Designing an antibody against a PRC-barrel domain-containing protein

Target sequence: MSDNIWGYQETSGHAAGADLIGYKVEATDGHIGKVDKHSDEVDSAYLVVDTGVWIFGKHVLLPAGTVQSIDADEQKIFVNLTKEQIKESPEFDKDKHVGDTGYHQQVGEYYNRNRSA

Starting antibody Fv, with heavy chain (HC) and light chain (LC) each numbered sequentially: VH: EVQLQESGPSLVKPSQTLSLTCSVTGDSVTSEIWSWIRKFPGNKLEYMGYIFWDGNIYYHPSLKSRISITRDTSKNQYYLQLNSVTTEDTATYYCARDPEEYWGQGTSVTVSS VL: DIVLTQSPATLSVTPGDSVSLSCRASQSVGGFIHWYQQKSHESPRLLIKYDDELNSGIPSRFSGSGSGTDFTLSINSVETEDFGMYFCQQSKYLPQTFGGGTKLEIK

The predicted pose of the binder on its target:
Amino acid sequence: MSDNIWGYQETSGHAAGADLIGYKVEATDGHIGKVDKHSDEVDSAYLVVDTGVWIFGKHVLLPAGTVQSIDADEQKIFVNLTKEQIKESPEFDKDKHVGDTGYHQQVGEYYNRNRSA
Amino acid sequence: EVQLQESGPSLVKPSQTLSLTCSVTGDSVTSEIWSWIRKFPGNKLEYMGYIFWDGNIYYHPSLKSRISITRDTSKNQYYLQLNSVTTEDTATYYCARDPEEYWGQGTSVTVSS
Amino acid sequence: DIVLTQSPATLSVTPGDSVSLSCRASQSVGGFIHWYQQKSHESPRLLIKYDDELNSGIPSRFSGSGSGTDFTLSINSVETEDFGMYFCQQSKYLPQTFGGGTKLEIK
């Protein structure tokens, strides 16, 4: 992952302006959900992923730096995280935490500590 | 390979409790999500409830007052208990692991006097 | 509860025909529709997961498509082993629900 967890890695294949809504998101050990929203704001890029019932039954926020690659042909995003790592992240409330600097700092610190898998 | 096998009675009288066991091999019942699903005469399928990896449980609202799902991690099994059964509970009962790639063979249960 | 309405209820075809089975949801469940086949005296078999992903070991004549509330399972060149029941299922909302099924039968 890059030094800036809030930015896409150069190797991810992210294209500026790409619409990622609806892309499926894959952890190293399986499917986790689909992109519901995303932000490409400089130093604050992220995905909001709807995990459905099978995974977490809620939305999660993934900083862009956790993205390993994007496959536009299959509309899939691969993150270099396990489902367990995402499950243990700071709980995301999609109505309160989008744009919340405190939450973003907390989740960024979490993924910086736990991205060495 | 993950395998699931249901076991329990094939005939239960009305007002009694239906008790089923799902025996799991090839995976731990503390991983993923483990469910009970039933198929009624007429091919209607219904999720009854789930036990999650962390022990949290969800029950279908229509069954909440009479259903219990539990597990025994030392035996790698999980269980269904359905109280106060009626003839409307006659169905084939399946255990399954979510994602729904793995199902047991199913066990037919008839509720009859 | 999310209602999944499958149509037609029965589809009579000859082997070699191509068919499409419909599943309509009462609310948006895109990204979370799965398709199962169930033959007599067998447990359900997962064919398609997450709208359009072919499950491992499933023949490529099966495919899924759709979004939002409208979904389709397609079988290209039906084979004799394909006859049976087909169910869609949603995993977006609790309780998870199944459609009423489509019976694929020989004409």
């Amino acid at each position: 992952m890059s030094d800036n967890i809030w930015g896409y890695q150069e190797t991810s294949g992210h294209a500026a302006g790409a619409d990622l809504i609806g892309y499926k998101v894959e952890a190293t050990d399986g499917h986790i959900g689909k992109v519901d929203k995303h932000s490409d704001e400089v130093d604050s890029a992220y995905l909001v992923v709807d995990t459905g019932v099978w995974i977490f039954g809620k939305h999660v926020l993934l900083p862009a730096g956790t993205v390993q690659s994007i496959d536009a042909d299959e509309q899939k995003i691969f993150v270099n995280l396990t489902k367990e790592q995402i499950k243990e992240s700071p709980e995301f409330d999609k109505d309160k935490h989008v744009g919340d600097t405190g939450y973003h700092q907390q989740v960024g610190e979490y993924y910086n500590r736990n991205r060495s898998a | 390979e993950v395998q699931l096998q249901e076991s329990g009675p094939s005939l239960v009288k009305p007002s009694q409790t239906l008790s089923l066991t799902c025996s799991v091999t090839g995976d731990s019942v503390t991983s993923e999500i483990w469910s009970w699903i039933r198929k009624f005469p007429g091919n209607k399928l219904e999720y009854m409830g789930y036990i999650f990896w962390d022990g949290n449980i969800y029950y279908h609202p229509s069954l909440k007052s009479r259903i219990s799902i539990t597990r025994d991690t030392s035996k790698n099994q999980y269980y269904l208990q359905l109280n106060s059964v009626t003839t409307e509970d006659t169905a084939t009962y399946y255990c399954a692991r979510d994602p729904e790639e793995y199902w047991g063979q199913g066990t037919s249960v008839t509720v009859s006097s | 509860d999310i209602v999944l309405t499958q149509s037609p209820a029965t589809l009579s075809v000859t082997p070699g025909d191509s068919v499409s089975l419909s599943c309509r949801a009462s609310q948006s469940v895109g990204g979370f529709i799965h398709w199962y086949q169930q033959k007599s005296h067998e447990s359900p078999r997962l064919l398609i997961k997450y709208d359009d992903e072919l499950n491992s070991g499933i023949p490529s004549r099966f495919s899924g498509s759709g979004s939002g509330t409208d979904f389709t399972l397609s079988i290209n060149s039906v084979e004799t082993e394909d006859f049976g029941m087909y169910f869609c299922q949603q995993s977006k909302y609790l309780p998870q629900t199944f459609g009423g099924g489509t019976k694929l039968e020989i004409k």

All structures and binding effects here are computed predictions that only experiments could confirm.

1. LC D52, in CDR-L2, forms a salt bridge with target K24. What does LC D52P do? Result: Predicted binding is much weaker, and the complex cannot be modelled reliably. Proline removes the negative charge and constrains the backbone, and either could be responsible. The starting sequence remains the working design.

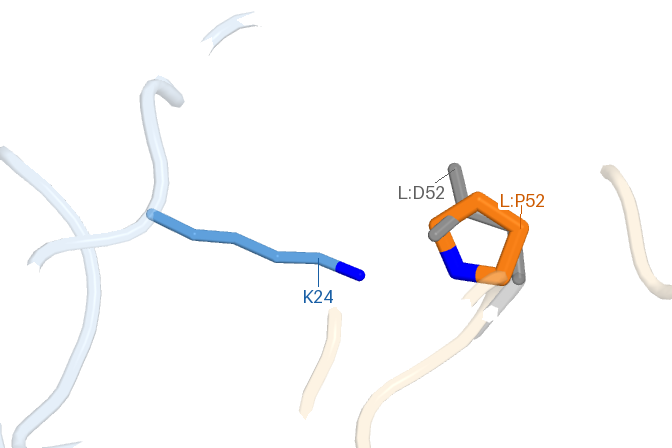
LC D52P overlaid on the earlier pose beside target K24, with the old side chain gray, the new one orange and the target blue. These views use one predicted model apiece and draw its polar contacts as dashes; only those that persist from model to model count as bonds in the text.

2. LC F32, in CDR-L1, lies against target K34, D50, T51 and G52. How does LC F32L fare? Result: The substitution brings a large predicted loss and is dropped. No dependable binding arrangement emerges. Leucine is hydrophobic but probably cannot cover this patch as a flat ring does.

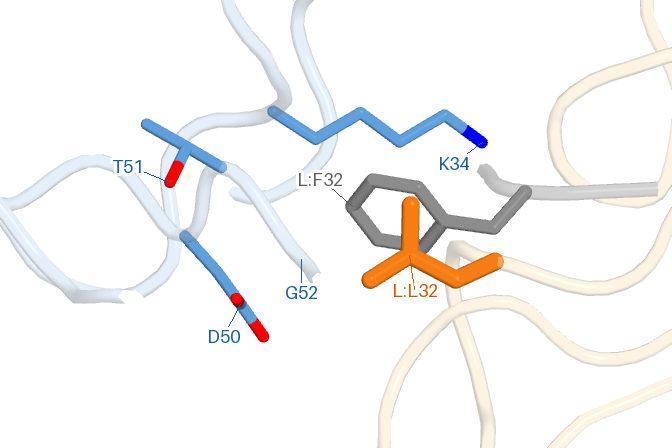
LC F32L with target K34, D50, T51 and G52.

3. The same ring neighbors both an acid and a base, target D50 and K34. What about LC F32K? Result: It is predicted to be highly damaging and is discarded. The antibody's placement becomes uncertain. Lysine could in principle pair with target D50, but it gives up the ring and may repel target K34.

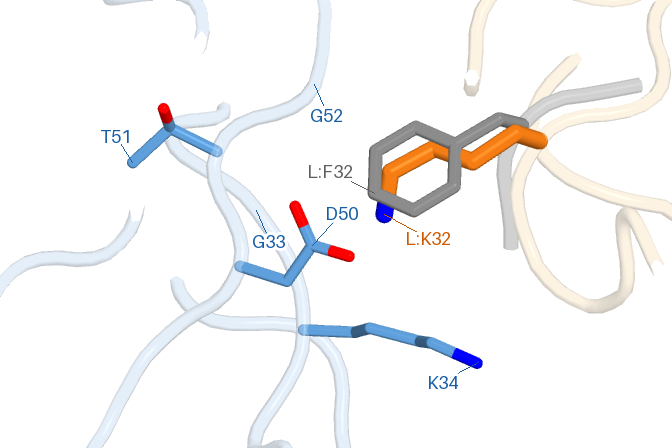
LC F32K overlaid on the earlier pose, near target K34, D50, T51 and G52.

4. HC W53, in CDR-H2, contacts target I55, F56 and K87. LC S91, in CDR-L3, touches target W54 and makes a backbone-to-backbone hydrogen bond with target V53. What follows from HC W53Y with LC S91A? Result: The pair is predicted to be neutral, and the working design stays. Tyrosine keeps target F56 and K87 but loses I55. Alanine preserves both of serine's contacts, as suits a hydrogen bond that needs no side chain.

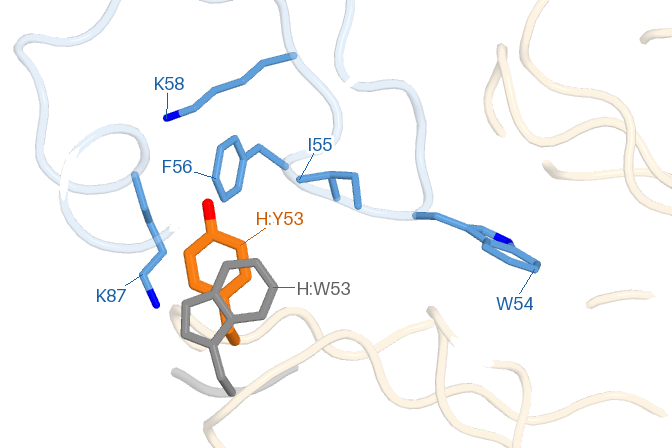
HC W53Y with target I55, F56 and K87.

5. LC D52 pairs with target K24, while LC L94, in CDR-L3, rests on target V53. What happens with LC D52E and L94K? Result: Predicted binding is weaker, so neither is kept. The modelled complex is unreliable. The longer acid may fit poorly, or lysine may be ill suited to a hydrophobic neighbor; this step cannot tell which.

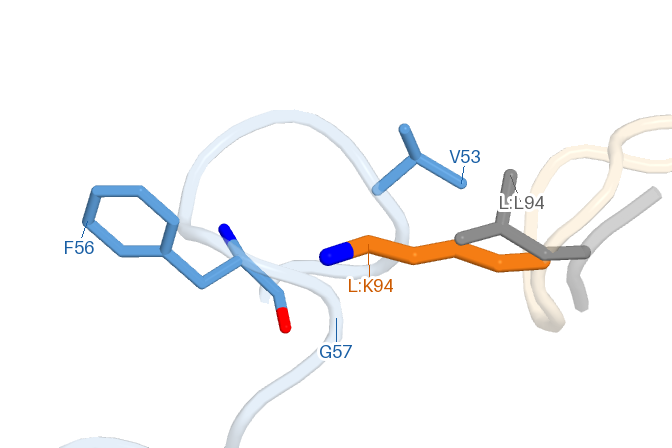
LC L94K with target V53, F56 and G57.

6. HC W53 spans target I55, F56 and K87. What is the effect of HC W53L? Result: The substitution is predicted to be advantageous and enters the working design. Leucine only grazes target W54, K83 and E84, and the antibody shifts. HC F52 gains contact with target F56, and HC D54 forms a salt bridge with target K87. Meanwhile HC D98 and LC S91 lose contact with target W54, and LC Q96 loses its hydrogen bond to it. The benefit probably comes from the repositioning more than from leucine's own contacts.

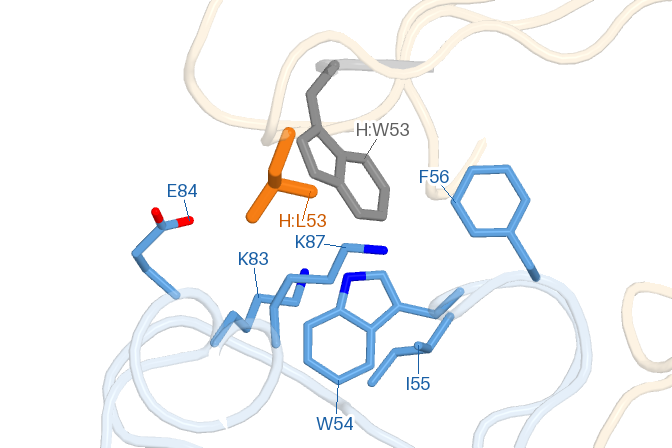
HC W53L among target W54, I55, F56, K83, E84 and K87.

7. HC F52, in CDR-H2, now sits against target W54 and F56. How does HC F52Y compare? Result: It is computed to be unfavorable and is set aside. The antibody moves again, leaving tyrosine only marginally in touch with target V53 and F56. HC D98, HC P99 and LC H34 gain contact with target W54, but the salt bridge from HC D54 to target K87 disappears. In this setting, the added hydroxyl seems to disturb the fit.

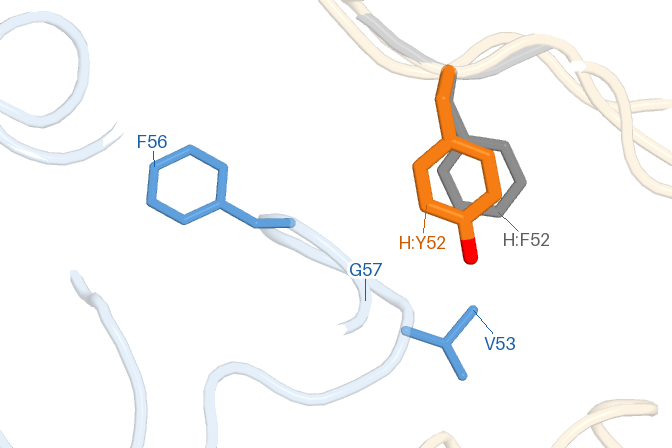
HC F52Y near target V53, F56 and G57, with the old binder overlaid on the new pose.

8. LC D52 still forms its salt bridge with target K24. What does LC D52F do? Result: There is a predicted loss, and aspartate stays. Phenylalanine hardly reaches target K24, although LC Y50 now leans against that lysine. The extra contact apparently cannot replace the charge pair.

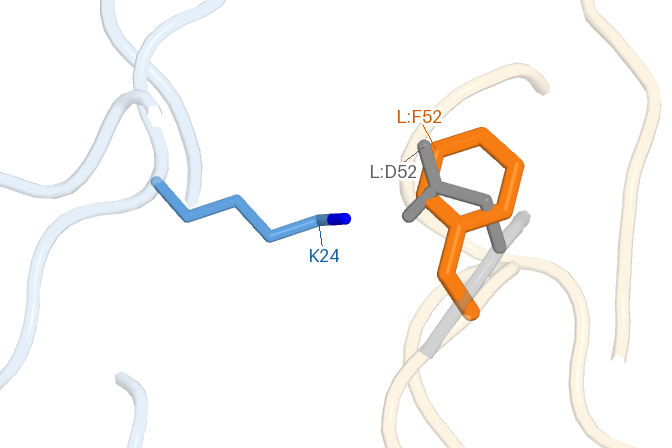
LC D52F beside target K24.

9. HC L53 grazes target W54, K83 and E84, and LC G30, in CDR-L1, grazes target K34. LC Y50, in CDR-L2, touches target H31 and shares a backbone hydrogen bond with target K24, while LC S91 bonds to the backbone of target V53. What comes of HC L53I with LC G30K, Y50P and S91T? Result: The set is predicted to be strongly deleterious and is rejected. No trustworthy complex is obtained. Proline in place of the tyrosine and a new lysine near target K34 are plausible causes, but neither is isolated.

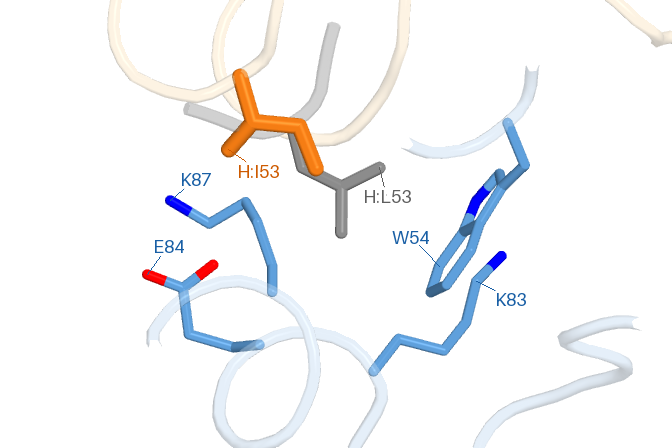
HC L53I with target W54, K83, E84 and K87.

10. HC I33, in CDR-H1, rests on target W54, which HC L53 brushes along with target K83 and E84. How do HC I33Y and L53M perform? Result: Predicted binding is far weaker, and both are dropped. Tyrosine keeps the contact with target W54 and hydrogen-bonds to its backbone, methionine meets target E84, and HC F52 reaches target K87. These added contacts do not explain the loss.

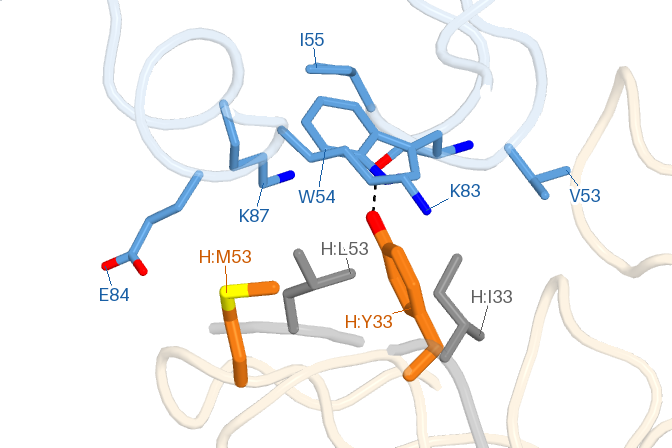
HC I33Y and L53M near target W54, K83, E84 and K87.

11. LC G31, in CDR-L1, makes only faint contact with target K34. What about LC G31W? Result: This is computed to be very unfavorable, so glycine remains. The model settles on no reliable arrangement. The loop may lack room for a side chain here, or may depend on glycine's backbone flexibility.

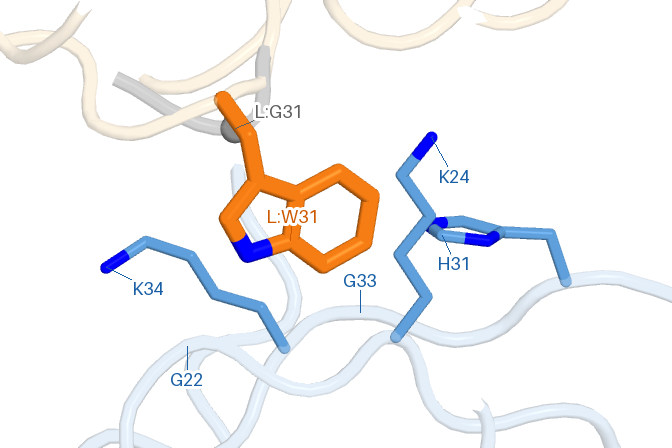
LC G31W overlaid on the earlier pose, near target K24, H31, G33 and K34.

12. LC F32 covers target G33, K34, D50, T51 and G52, and LC D52 pairs with target K24. What follows from LC F32I with D52G? Result: A large predicted loss rules out the pair. The binding arrangement is uncertain. Losing the ring and losing the acid could each contribute, judging by the earlier single substitutions.

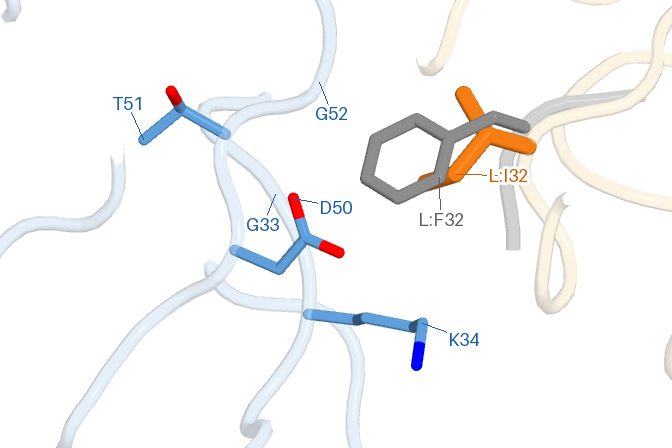
LC F32I overlaid on the earlier pose, with target G33, K34, D50, T51 and G52.

13. LC G31 skims target K34, next to LC F32 on its patch around target D50. What happens with LC G31E and F32K? Result: The combination is predicted to be severely damaging and is not kept. Again the complex cannot be placed with confidence. LC F32K alone did likewise in step 3, so little can be concluded about the glutamate.

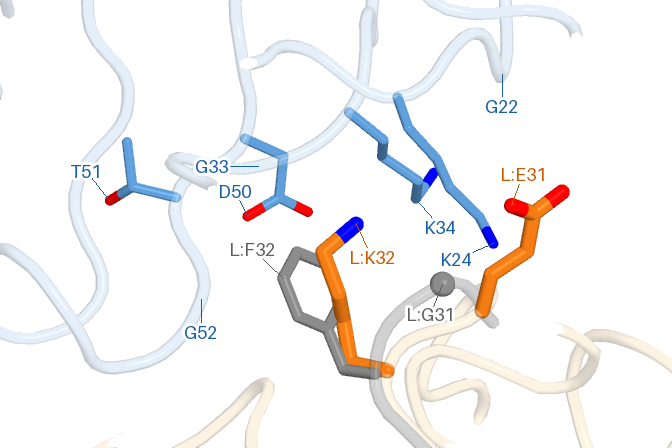
LC G31E and F32K overlaid on the earlier pose, near target K24, K34, D50 and G52.

14. In CDR-H2, HC L53 lightly contacts target W54, K83 and E84, and HC N56 touches target F56. What do HC L53W and N56K do? Result: Predicted binding is stronger, and both join the working design. The restored tryptophan lies against target W54, I55 and K87. Lysine keeps the contact with target F56, which HC Y58 now also meets, while HC D54 loses its salt bridge to target K87. This design differs from the start only by HC N56K, which points to the lysine as useful, perhaps because its long carbon chain suits the target's ring.

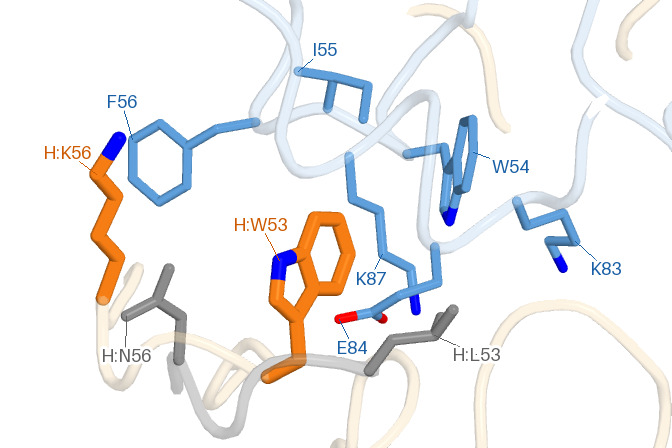
HC L53W and N56K with target W54, I55, F56 and K87.

15. LC F32 covers the patch around target K34 and D50, while LC Y50 engages target K24 and H31. How do LC F32H and Y50S fare? Result: Together they are predicted to be highly deleterious and are discarded. No credible complex results. Both side chains become smaller and more polar, probably reducing surface coverage, though their effects cannot be separated.

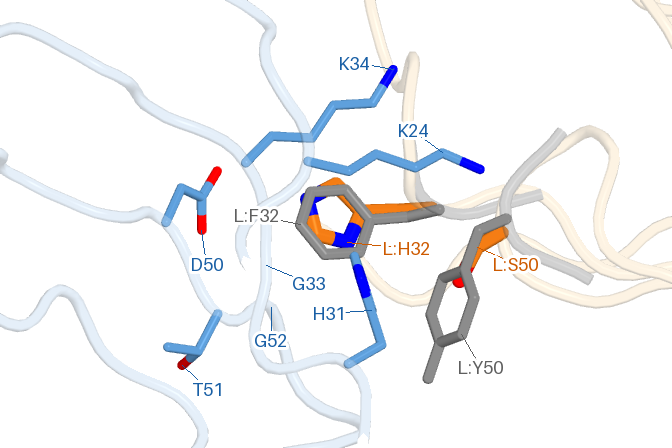
LC F32H and Y50S with target K24, H31, K34, D50, T51 and G52.

16. HC F52 lies against target F56. What is the effect of HC F52L? Result: Predicted binding is weaker, and the working design is unchanged. Leucine still touches target F56, but HC Y50 replaces HC Y58 as a neighbor of that ring. An aromatic side chain may organize this cluster better.

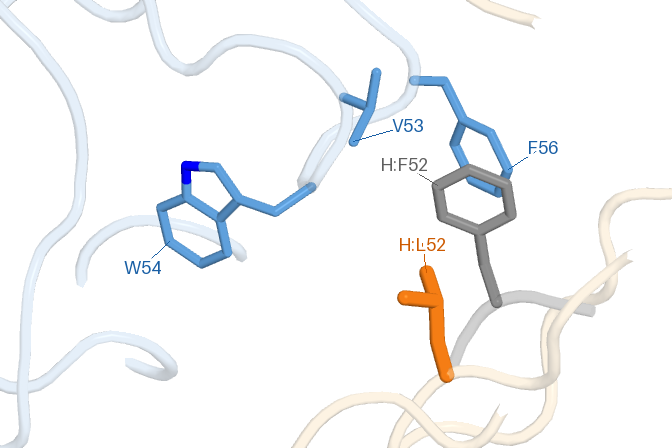
HC F52L with target V53, W54 and F56.

17. HC F52 touches target F56, and HC D98, in CDR-H3, has no consistent partner. LC E53, in CDR-L2, forms salt bridges with target K24 and K76 close to the like-charged target E26. LC Y93, in CDR-L3, grazes target V53. What comes of HC F52Y and D98Y with LC E53D and Y93H? Result: The set is predicted to be beneficial, and all four are carried forward. HC Y52 keeps target F56 and hydrogen-bonds to the backbone of target V53, while HC Y98 settles against target V53 and W54. The LC contacts are essentially unchanged. The tyrosines plausibly help, but no substitution can be credited alone, and HC F52Y was computed to be unfavorable in the different setting of step 7.

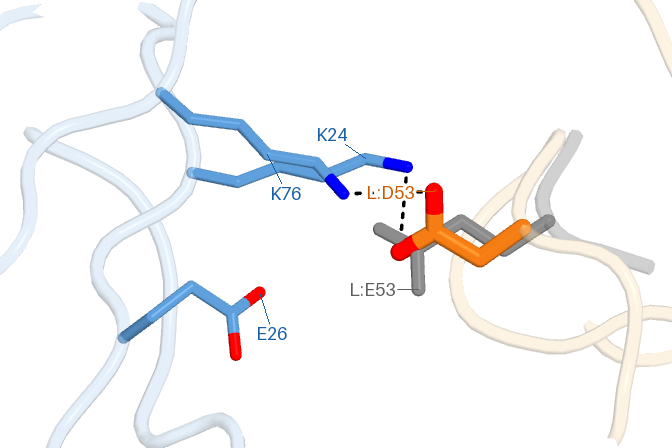
LC E53D with target K24, E26 and K76.

18. HC I57, in CDR-H2, brushes target F56, and LC H93 brushes target V53. LC F32 covers target K34, D50, T51 and G52, and LC Y50 engages target K24 and H31. What about HC I57K with LC F32H, Y50Q and H93F? Result: There is a large predicted loss, and none is retained. LC H32 holds only target D50, and HC E32 loses a salt bridge to target K87. LC Q50 keeps tyrosine's partners, while HC K57 and LC F93 remain peripheral. LC L94 gains target F56, and LC K92 no longer sits near the like-charged target K34. Reduced coverage at LC 32 is a likely contributor, though it is not isolated.

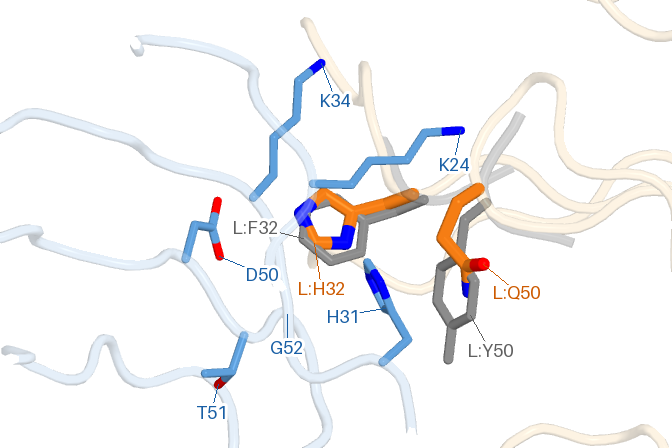
LC F32H and Y50Q with target K24, H31, K34, D50, T51 and G52.

The best design comes from step 17 and carries HC F52Y, N56K and D98Y with LC E53D and Y93H. Its predicted binding is much stronger than that of the start, and its interface is modelled with confidence.

Final sequence: VH: EVQLQESGPSLVKPSQTLSLTCSVTGDSVTSEIWSWIRKFPGNKLEYMGYIYWDGKIYYHPSLKSRISITRDTSKNQYYLQLNSVTTEDTATYYCARYPEEYWGQGTSVTVSS VL: DIVLTQSPATLSVTPGDSVSLSCRASQSVGGFIHWYQQKSHESPRLLIKYDDDLNSGIPSRFSGSGSGTDFTLSINSVETEDFGMYFCQQSKHLPQTFGGGTKLEIK

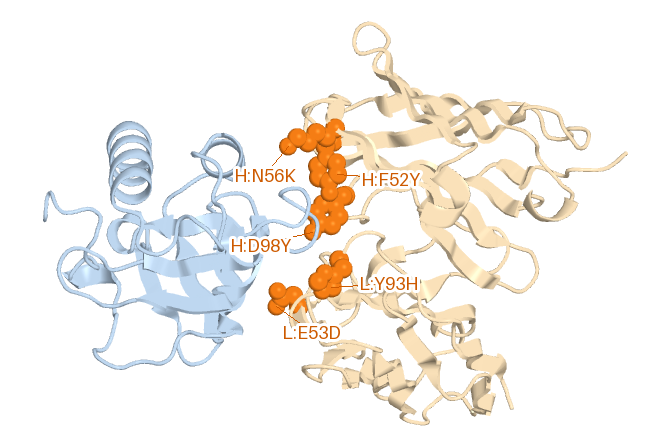
The final complex, with the target pale blue, the antibody pale orange and side chains that differ from the start as orange spheres.

The predictions favor a largely aromatic and hydrophobic surface around the target loop from V53 to F56. HC I33, W53 and Y98 meet target W54, while HC Y52, K56 and Y58 surround target F56. LC L94 and Q96 rest on target V53, whose backbone bonds to LC S91 and HC Y52. HC 53 accepts tryptophan, tyrosine or leucine depending on its neighbors, and HC 52 does better with a ring than with leucine.

On the light chain, the predictions favor phenylalanine at LC 32, over target K34 and D50 to G52, and aspartate at LC 52, facing target K24. Every variant that replaces either has weaker predicted binding. Further charge pairs link LC D53 to target K24 and K76, LC K92 to target D50, and HC E32 to target K83 and K87. Besides replacing LC F32 or D52, the predictions argue against bulk at LC G31 and, less directly because these were only tried in combination, against altering LC Y50, LC L94 or HC I33.